# Shaping a minibinder for a minor tail protein

A lone tryptophan stands out at this site on the minor tail protein, close to a strand rich in valine and leucine.

Target sequence: MADLAELPWFLCTGNYRGIVPDTLDVGIRPDQYRPWAEVTLTPHLVGDDNRIVTGEVERRLVGLTPPVTVLLLPTKARIETGVLRLPRLNAPAGETDPPTQGEIDEQQAAEGVPLIANDDGDTLELGTTRLAWRVEFGPMTILGTSYRFAGFYFLSPTVTGYDPDDPEWVPPAVDLTTVGRFVPAP

Starting minibinder: MKEEEKELIKEILKEIEDRIDDPEEYADIILKQLEEGNEVVLGNPELPEPVIFDVEDIRERLRRR

Folding the sequences together gives this model.
Amino acid sequence: MADLAELPWFLCTGNYRGIVPDTLDVGIRPDQYRPWAEVTLTPHLVGDDNRIVTGEVERRLVGLTPPVTVLLLPTKARIETGVLRLPRLNAPAGETDPPTQGEIDEQQAAEGVPLIANDDGDTLELGTTRLAWRVEFGPMTILGTSYRFAGFYFLSPTVTGYDPDDPEWVPPAVDLTTVGRFVPAP
Amino acid sequence: MKEEEKELIKEILKEIEDRIDDPEEYADIILKQLEEGNEVVLGNPELPEPVIFDVEDIRERLRRR
């Protein structure tokens, strides 16, 4: 039986406390606000020229009989108190109070969104395509005011030597604020 | 019927993943794969269990309705 945990993966991270829109001219230090935003990461397959091959990622697992197809879903994530993470069930949204040091420490410990990585076709039948992620930001709330940030694409990292049975394996991390970005060719 | 199968797949998609913007498109993909004899596994690493579509499970659910 196929298991998604057998696919290589990485941890997508991001800290947005140091990012203040130019239009927010109130002399606020980054540690005095709590950026909040919905974030959607949508998987796509791209060719060698970064052209979109398909909107949905639908590929067979290598070597299975009967054939098994993996269909990857979009991932809903959230920037909560400046940190990109999976959403908490009861997390308050849009808080305007500065975070305490304890809240900062807790959020950093929860940082990251697990996403499927590339592995040069060892696990998925990718052919000449590569997995990429489209990032879309909902309105980013900073001190009660909403701002819009442009979305982008990035290539999923290639992970080699992944062993799903190794409890000591650590996923690579990709910082969403510094990752190489692209816009797909038409 | 193929239409009944598609509607059931869409219902399952909505119950499991509210992040799917176009369940019609995903249901078309899943149904095509099932018709070709492929099992379909969907999800991401953050899901506790993969969601699996198998043609016999879909047919059995339709028989029970």

Every gain, loss and tie below is a computed estimate rather than a measurement, as is every structure. Target residues are always marked as such; all others belong to the binder. A mutant's swaps carry forward only when it becomes the running best.

## 1. L42I+N44F

Is L42I+N44F a predicted gain, a loss or neutral for binding, compared with the start? A loss. Strand residue 42 still rests against target L71 and L73, but phenylalanine cannot make the hydrogen bonds of loop residue N44 to target T75 and the target L73 backbone. G43 also loses its backbone bond to target L71. Either swap could be responsible.

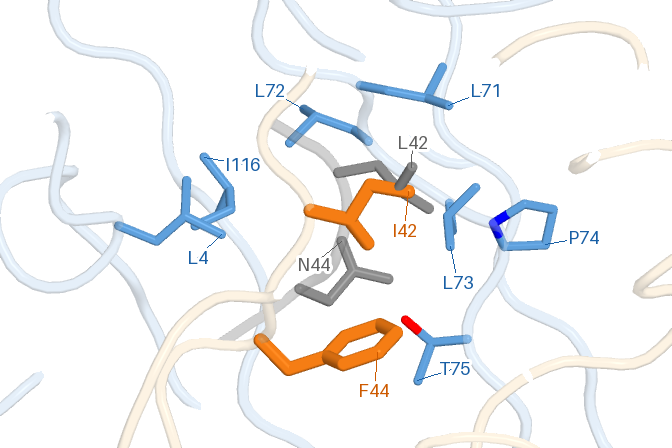
L42I+N44F near target L71, L73 and T75, with old side chains gray, new ones orange and target residues blue. Only one of the repeated predictions is pictured each time, with dashes for its possible hydrogen bonds; some don't hold up in repeat predictions, and the text doesn't count them.

## 2. N44S

Is the computed effect of N44S on affinity positive, negative or null? Null. Serine gives up both hydrogen bonds and only grazes the target, which suggests those bonds are dispensable here.

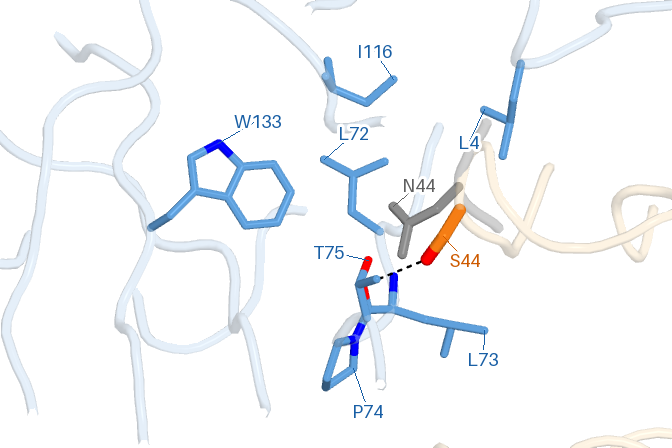
N44S beside target L4, L73 and T75.

## 3. P45A

Should someone ordering P45A expect better or worse binding than the running best? Better, and it becomes the running best. Alanine keeps this loop against target P114, L115 and I116, while G43 gains a backbone hydrogen bond with target L73. Removing the proline ring may let the neighbouring strand pair more fully.

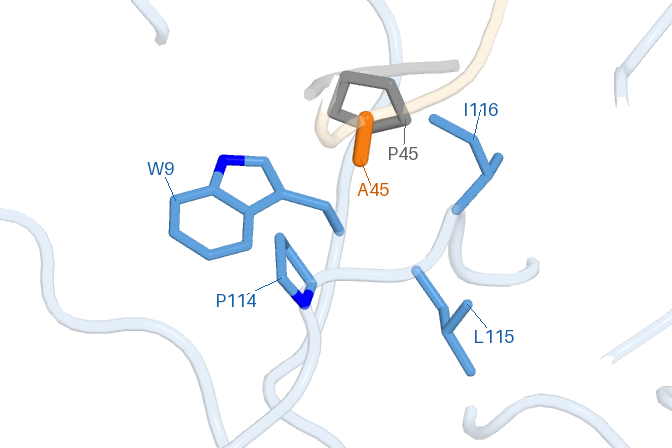
P45A facing target P114, L115 and I116.

## 4. E15Y+I30L

Does E15Y+I30L retain, exceed or fall short of the running best's predicted binding? It falls far short. E15, on the first helix, has no stable partner, whereas I30, on the second, leans on target L71. The mutant cannot be placed reliably on the target, so contacts cannot explain the drop.

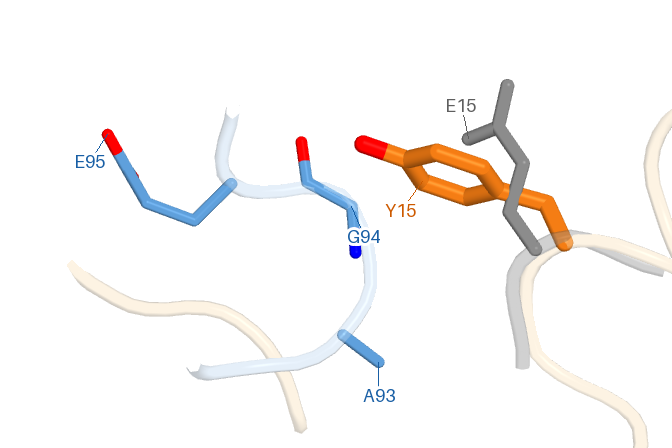
E15Y, overlaid on the earlier design's pose, near target A93, G94 and E95.

## 5. A45R

Is A45R expected to keep, gain or lose binding? It is likely to gain, and becomes the running best. Arginine stays against target P114 and I116 and trades target L115 for target W9. Its long, charged side chain plausibly suits that aromatic ring. Elsewhere, Y26 gains a hydrogen bond to target E56.

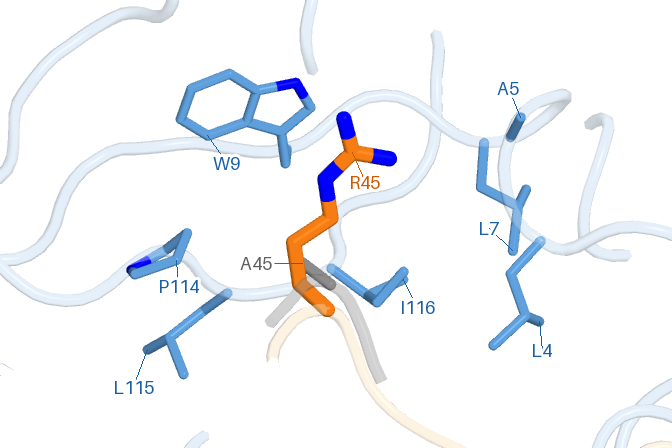
A45R beside target W9, P114 and I116.

## 6. V41L

Does V41L count as a gain, a loss or neutral in modelled binding? Neutral. This strand side chain exchanges target L4 for target A2 and still touches target V68. Its backbone bonds with target T69 and L71 survive, so the extra carbon appears to fit without adding much.

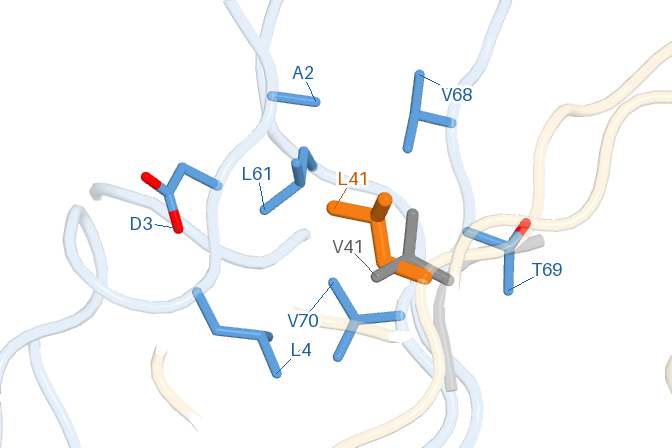
V41L among target A2, L4 and V68.

## 7. R19M

Does R19M have a positive, negative or null effect on predicted affinity? Null. At the end of the first helix, arginine merely brushes target P74 and K76. Methionine settles against target L73, a nonpolar contact that brings no clear benefit.

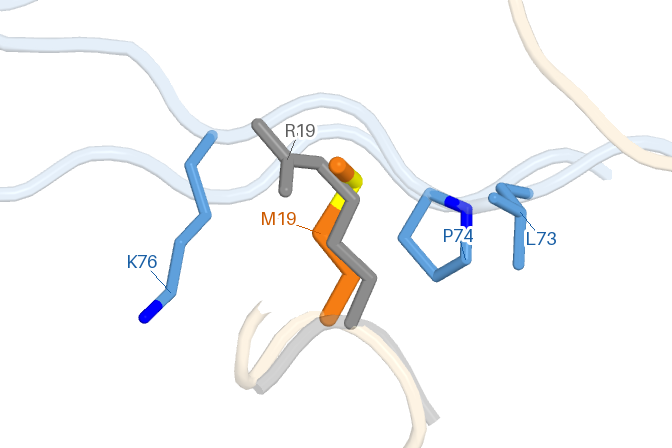
R19M near target L73, P74 and K76.

## 8. E25R+N44Y

If you order E25R+N44Y, should you expect better or worse binding? Worse. On the second helix, R25 turns a like-charge encounter with target E56 into a salt bridge. Y44, however, loses the hydrogen bonds to target T75 and the target P74 backbone, and R45 leaves target I116. Since serine is tolerated at 44, aromatic bulk may be the trouble, though neither aromatic swap is tested alone.

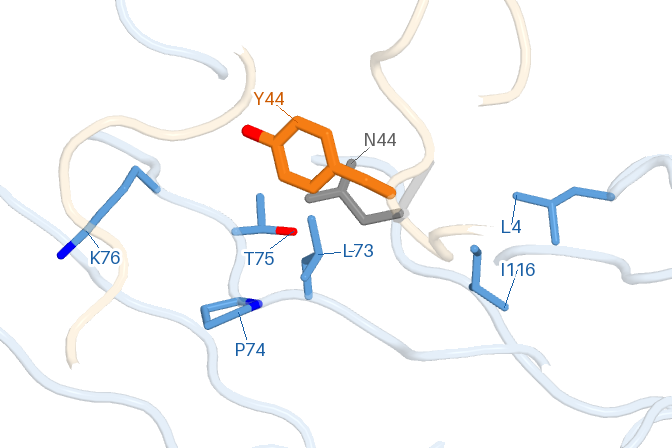
N44Y beside target L73, P74 and T75.

## 9. E39L

Is E39L predicted to retain, exceed or fall short of the running best's binding? To retain it. Both residues touch target V68 and pair with target P67 and T69 through the backbone, so this strand position seems not to need its charge.

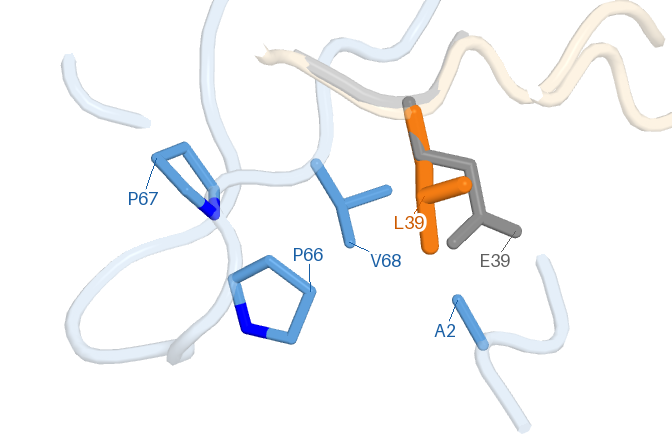
E39L beside target P67 and V68.

## 10. L42G

Would you expect L42G to keep, gain or lose binding? It is likely to lose a great deal. Leucine covers target L71 and L73, which glycine hardly reaches, and I16 and N44 also stop packing against target L73. The swap probably hollows out a hydrophobic patch and may loosen the strand.

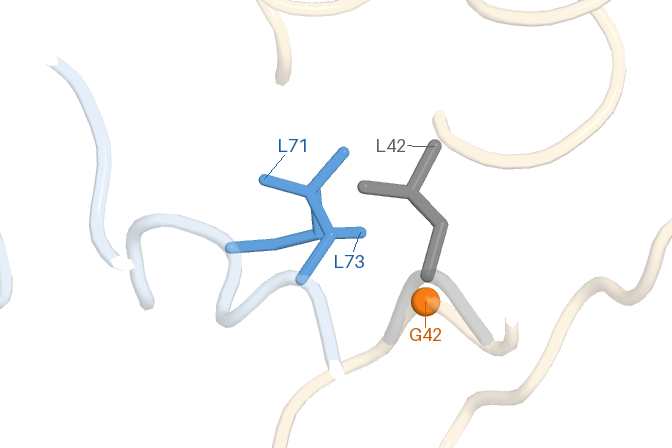
L42G opposite target L71 and L73.

## 11. G43A+R45Y

Which label fits the computed binding of G43A+R45Y: gain, loss or neutral? Loss. A43 keeps the strand's bonds with target L71 and L73. Y45 keeps target W9, P114 and I116, adding a hydrogen bond to the target L7 backbone. Although I30 leaves target L71, the contacts offer no clear explanation.

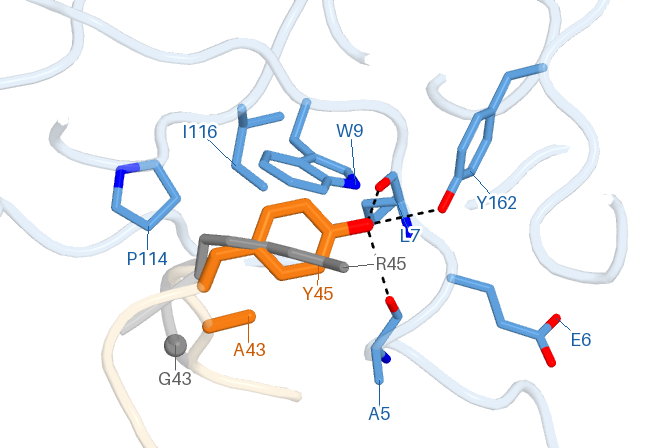
G43A+R45Y with target L7, W9, P114 and I116.

## 12. V40P

Is the modelled effect of V40P on affinity positive, negative or null? Strongly negative. Proline makes fuller contact with target T69 and L71, but E39 loses its backbone bond with target P67, and Y26 parts from target E56. Proline lacks an amide hydrogen and restricts the backbone, so it probably distorts the strand.

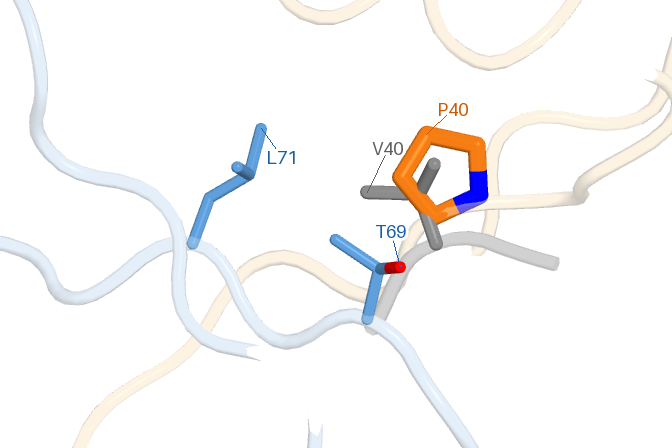
V40P beside target T69 and L71.

## 13. Q33E+E39P

As a candidate to order, is Q33E+E39P predicted to bind better or worse? Worse. On the second helix, E33 gains a salt bridge with target R60 but replaces a hydrogen bond to target E58 with a meeting of like charges. P39 loses the backbone bond with target P67 and the contact with target V68. Both swaps could contribute.

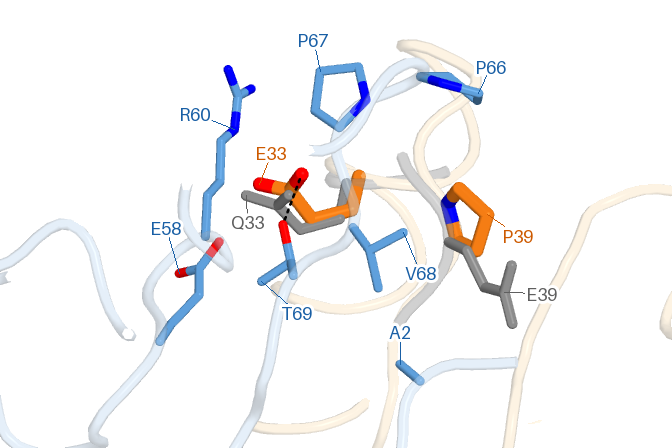
Q33E+E39P near target E58, R60, P67 and T69.

## 14. E46D

Does E46D retain, exceed or fall short of the running best's computed binding? It retains it. The shorter loop residue stays on target L86 and adds a hydrogen bond to target T75, while N44 rearranges its contacts. The new bond may simply replace one to water.

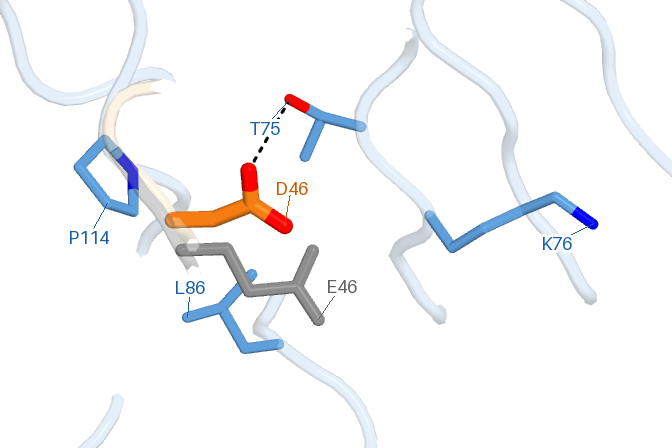
E46D near target T75 and L86.

## 15. I29L

Should we expect I29L to keep, gain or lose binding? It is likely to keep it. This second-helix position holds on to target E56 but leaves target E58, and I30 leaves target L71. The helix seems to tolerate modest repacking.

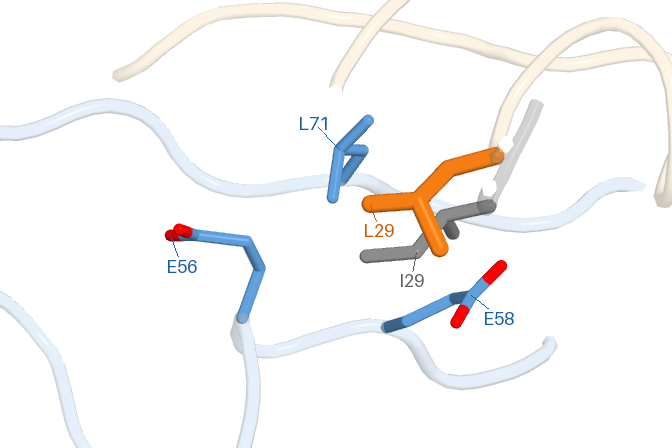
I29L beside target E56, E58 and L71.

## 16. R19I+E46A

Is R19I+E46A a gain, a loss or neutral for predicted binding? A gain, making it the running best. I19 lies against target L73 and P74, where arginine only skims the surface, and A46 keeps the contact with target L86. Shedding charges beside nonpolar residues may help, but neither swap is isolated.

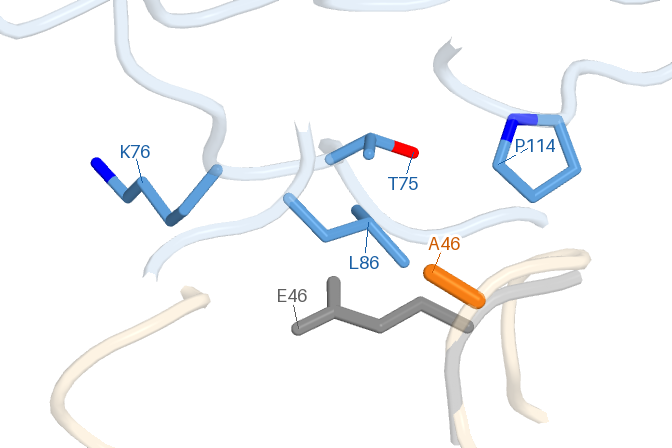
E46A near target T75 and L86.

## 17. D21P+E39L

Is the predicted effect of D21P+E39L on affinity positive, negative or null? Positive, and this mutant becomes the running best. Loop residue D21 has no lasting contact, whereas P21 nestles against target P74 and K76. I19 moves from target L73 and P74 to target L89, and the backbones of E17 and I19 bond to target K76. L39 keeps the contacts of E39. Because E39L alone is neutral in an earlier design, D21P is the likelier cause, perhaps by stiffening the loop, though it is not tested alone.

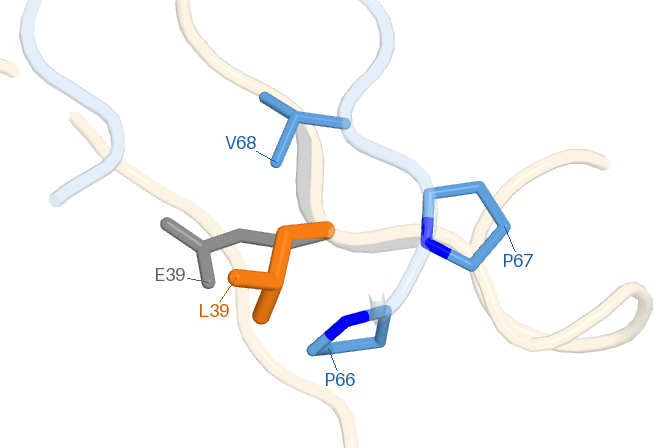
E39L near target P66, P67 and V68, with the old binder overlaid on the new pose.

## 18. E15K

Would ordering E15K get you better or worse predicted binding? Neither; it is about the same. Lysine gives this unengaged helix position a salt bridge with target E95, while P48 leaves target L89. Salt bridges at an interface's rim often add little, which may apply here.

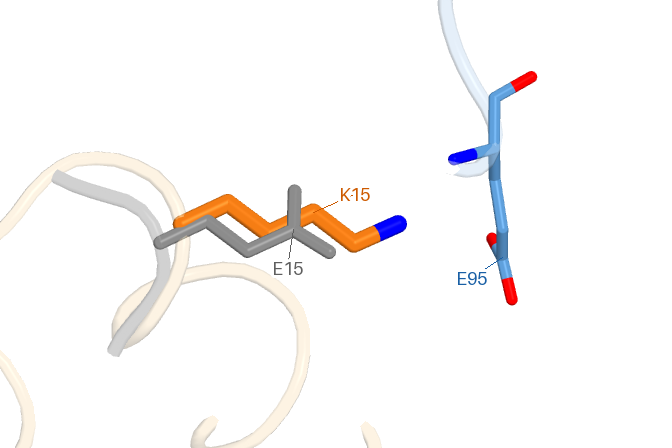
E15K beside target E95.

## What the target wants

The overall best is mutant 17, carrying R19I+D21P+E39L+P45R+E46A, and it is predicted to bind far better than the start.

Final sequence: MKEEEKELIKEILKEIEDIIPDPEEYADIILKQLEEGNLVVLGNRALPEPVIFDVEDIRERLRRR

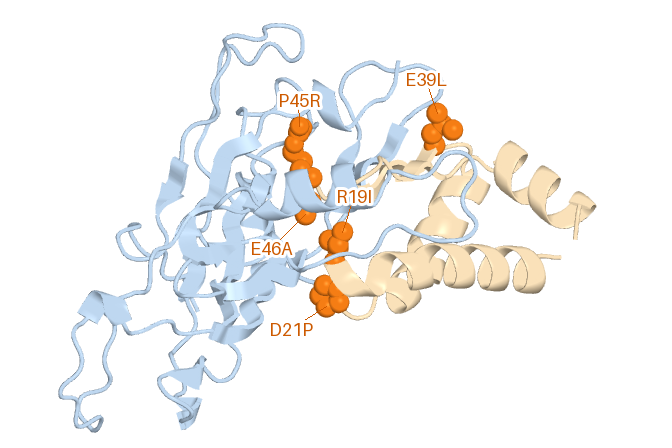
The final complex, with the target pale blue, the binder pale orange and side chains that differ from the start as orange spheres.

The predictions favor a binder strand whose residues 39, 41 and 43 pair with the backbone of target P67, T69, L71 and L73. Position 42 needs a substantial hydrophobic side chain, such as leucine, over target L71 and L73, a patch also covered by I20, Y26, I29 and I30. Position 39 accepts glutamate or leucine, and 41 valine or leucine.

Beyond the strand, they favor a small polar residue at 44 and arginine at 45, reaching target W9. Isoleucine at 19 with alanine at 46 does well, as does proline at 21, beside target P74 and K76, with leucine at 39.

They argue most clearly against proline at 40 and glycine at 42. Paired swaps also cast doubt on aromatics at 44, Q33E+E39P, G43A+R45Y and especially E15Y+I30L. An extra salt bridge is no guarantee, since no mutant that adds one improves predicted binding.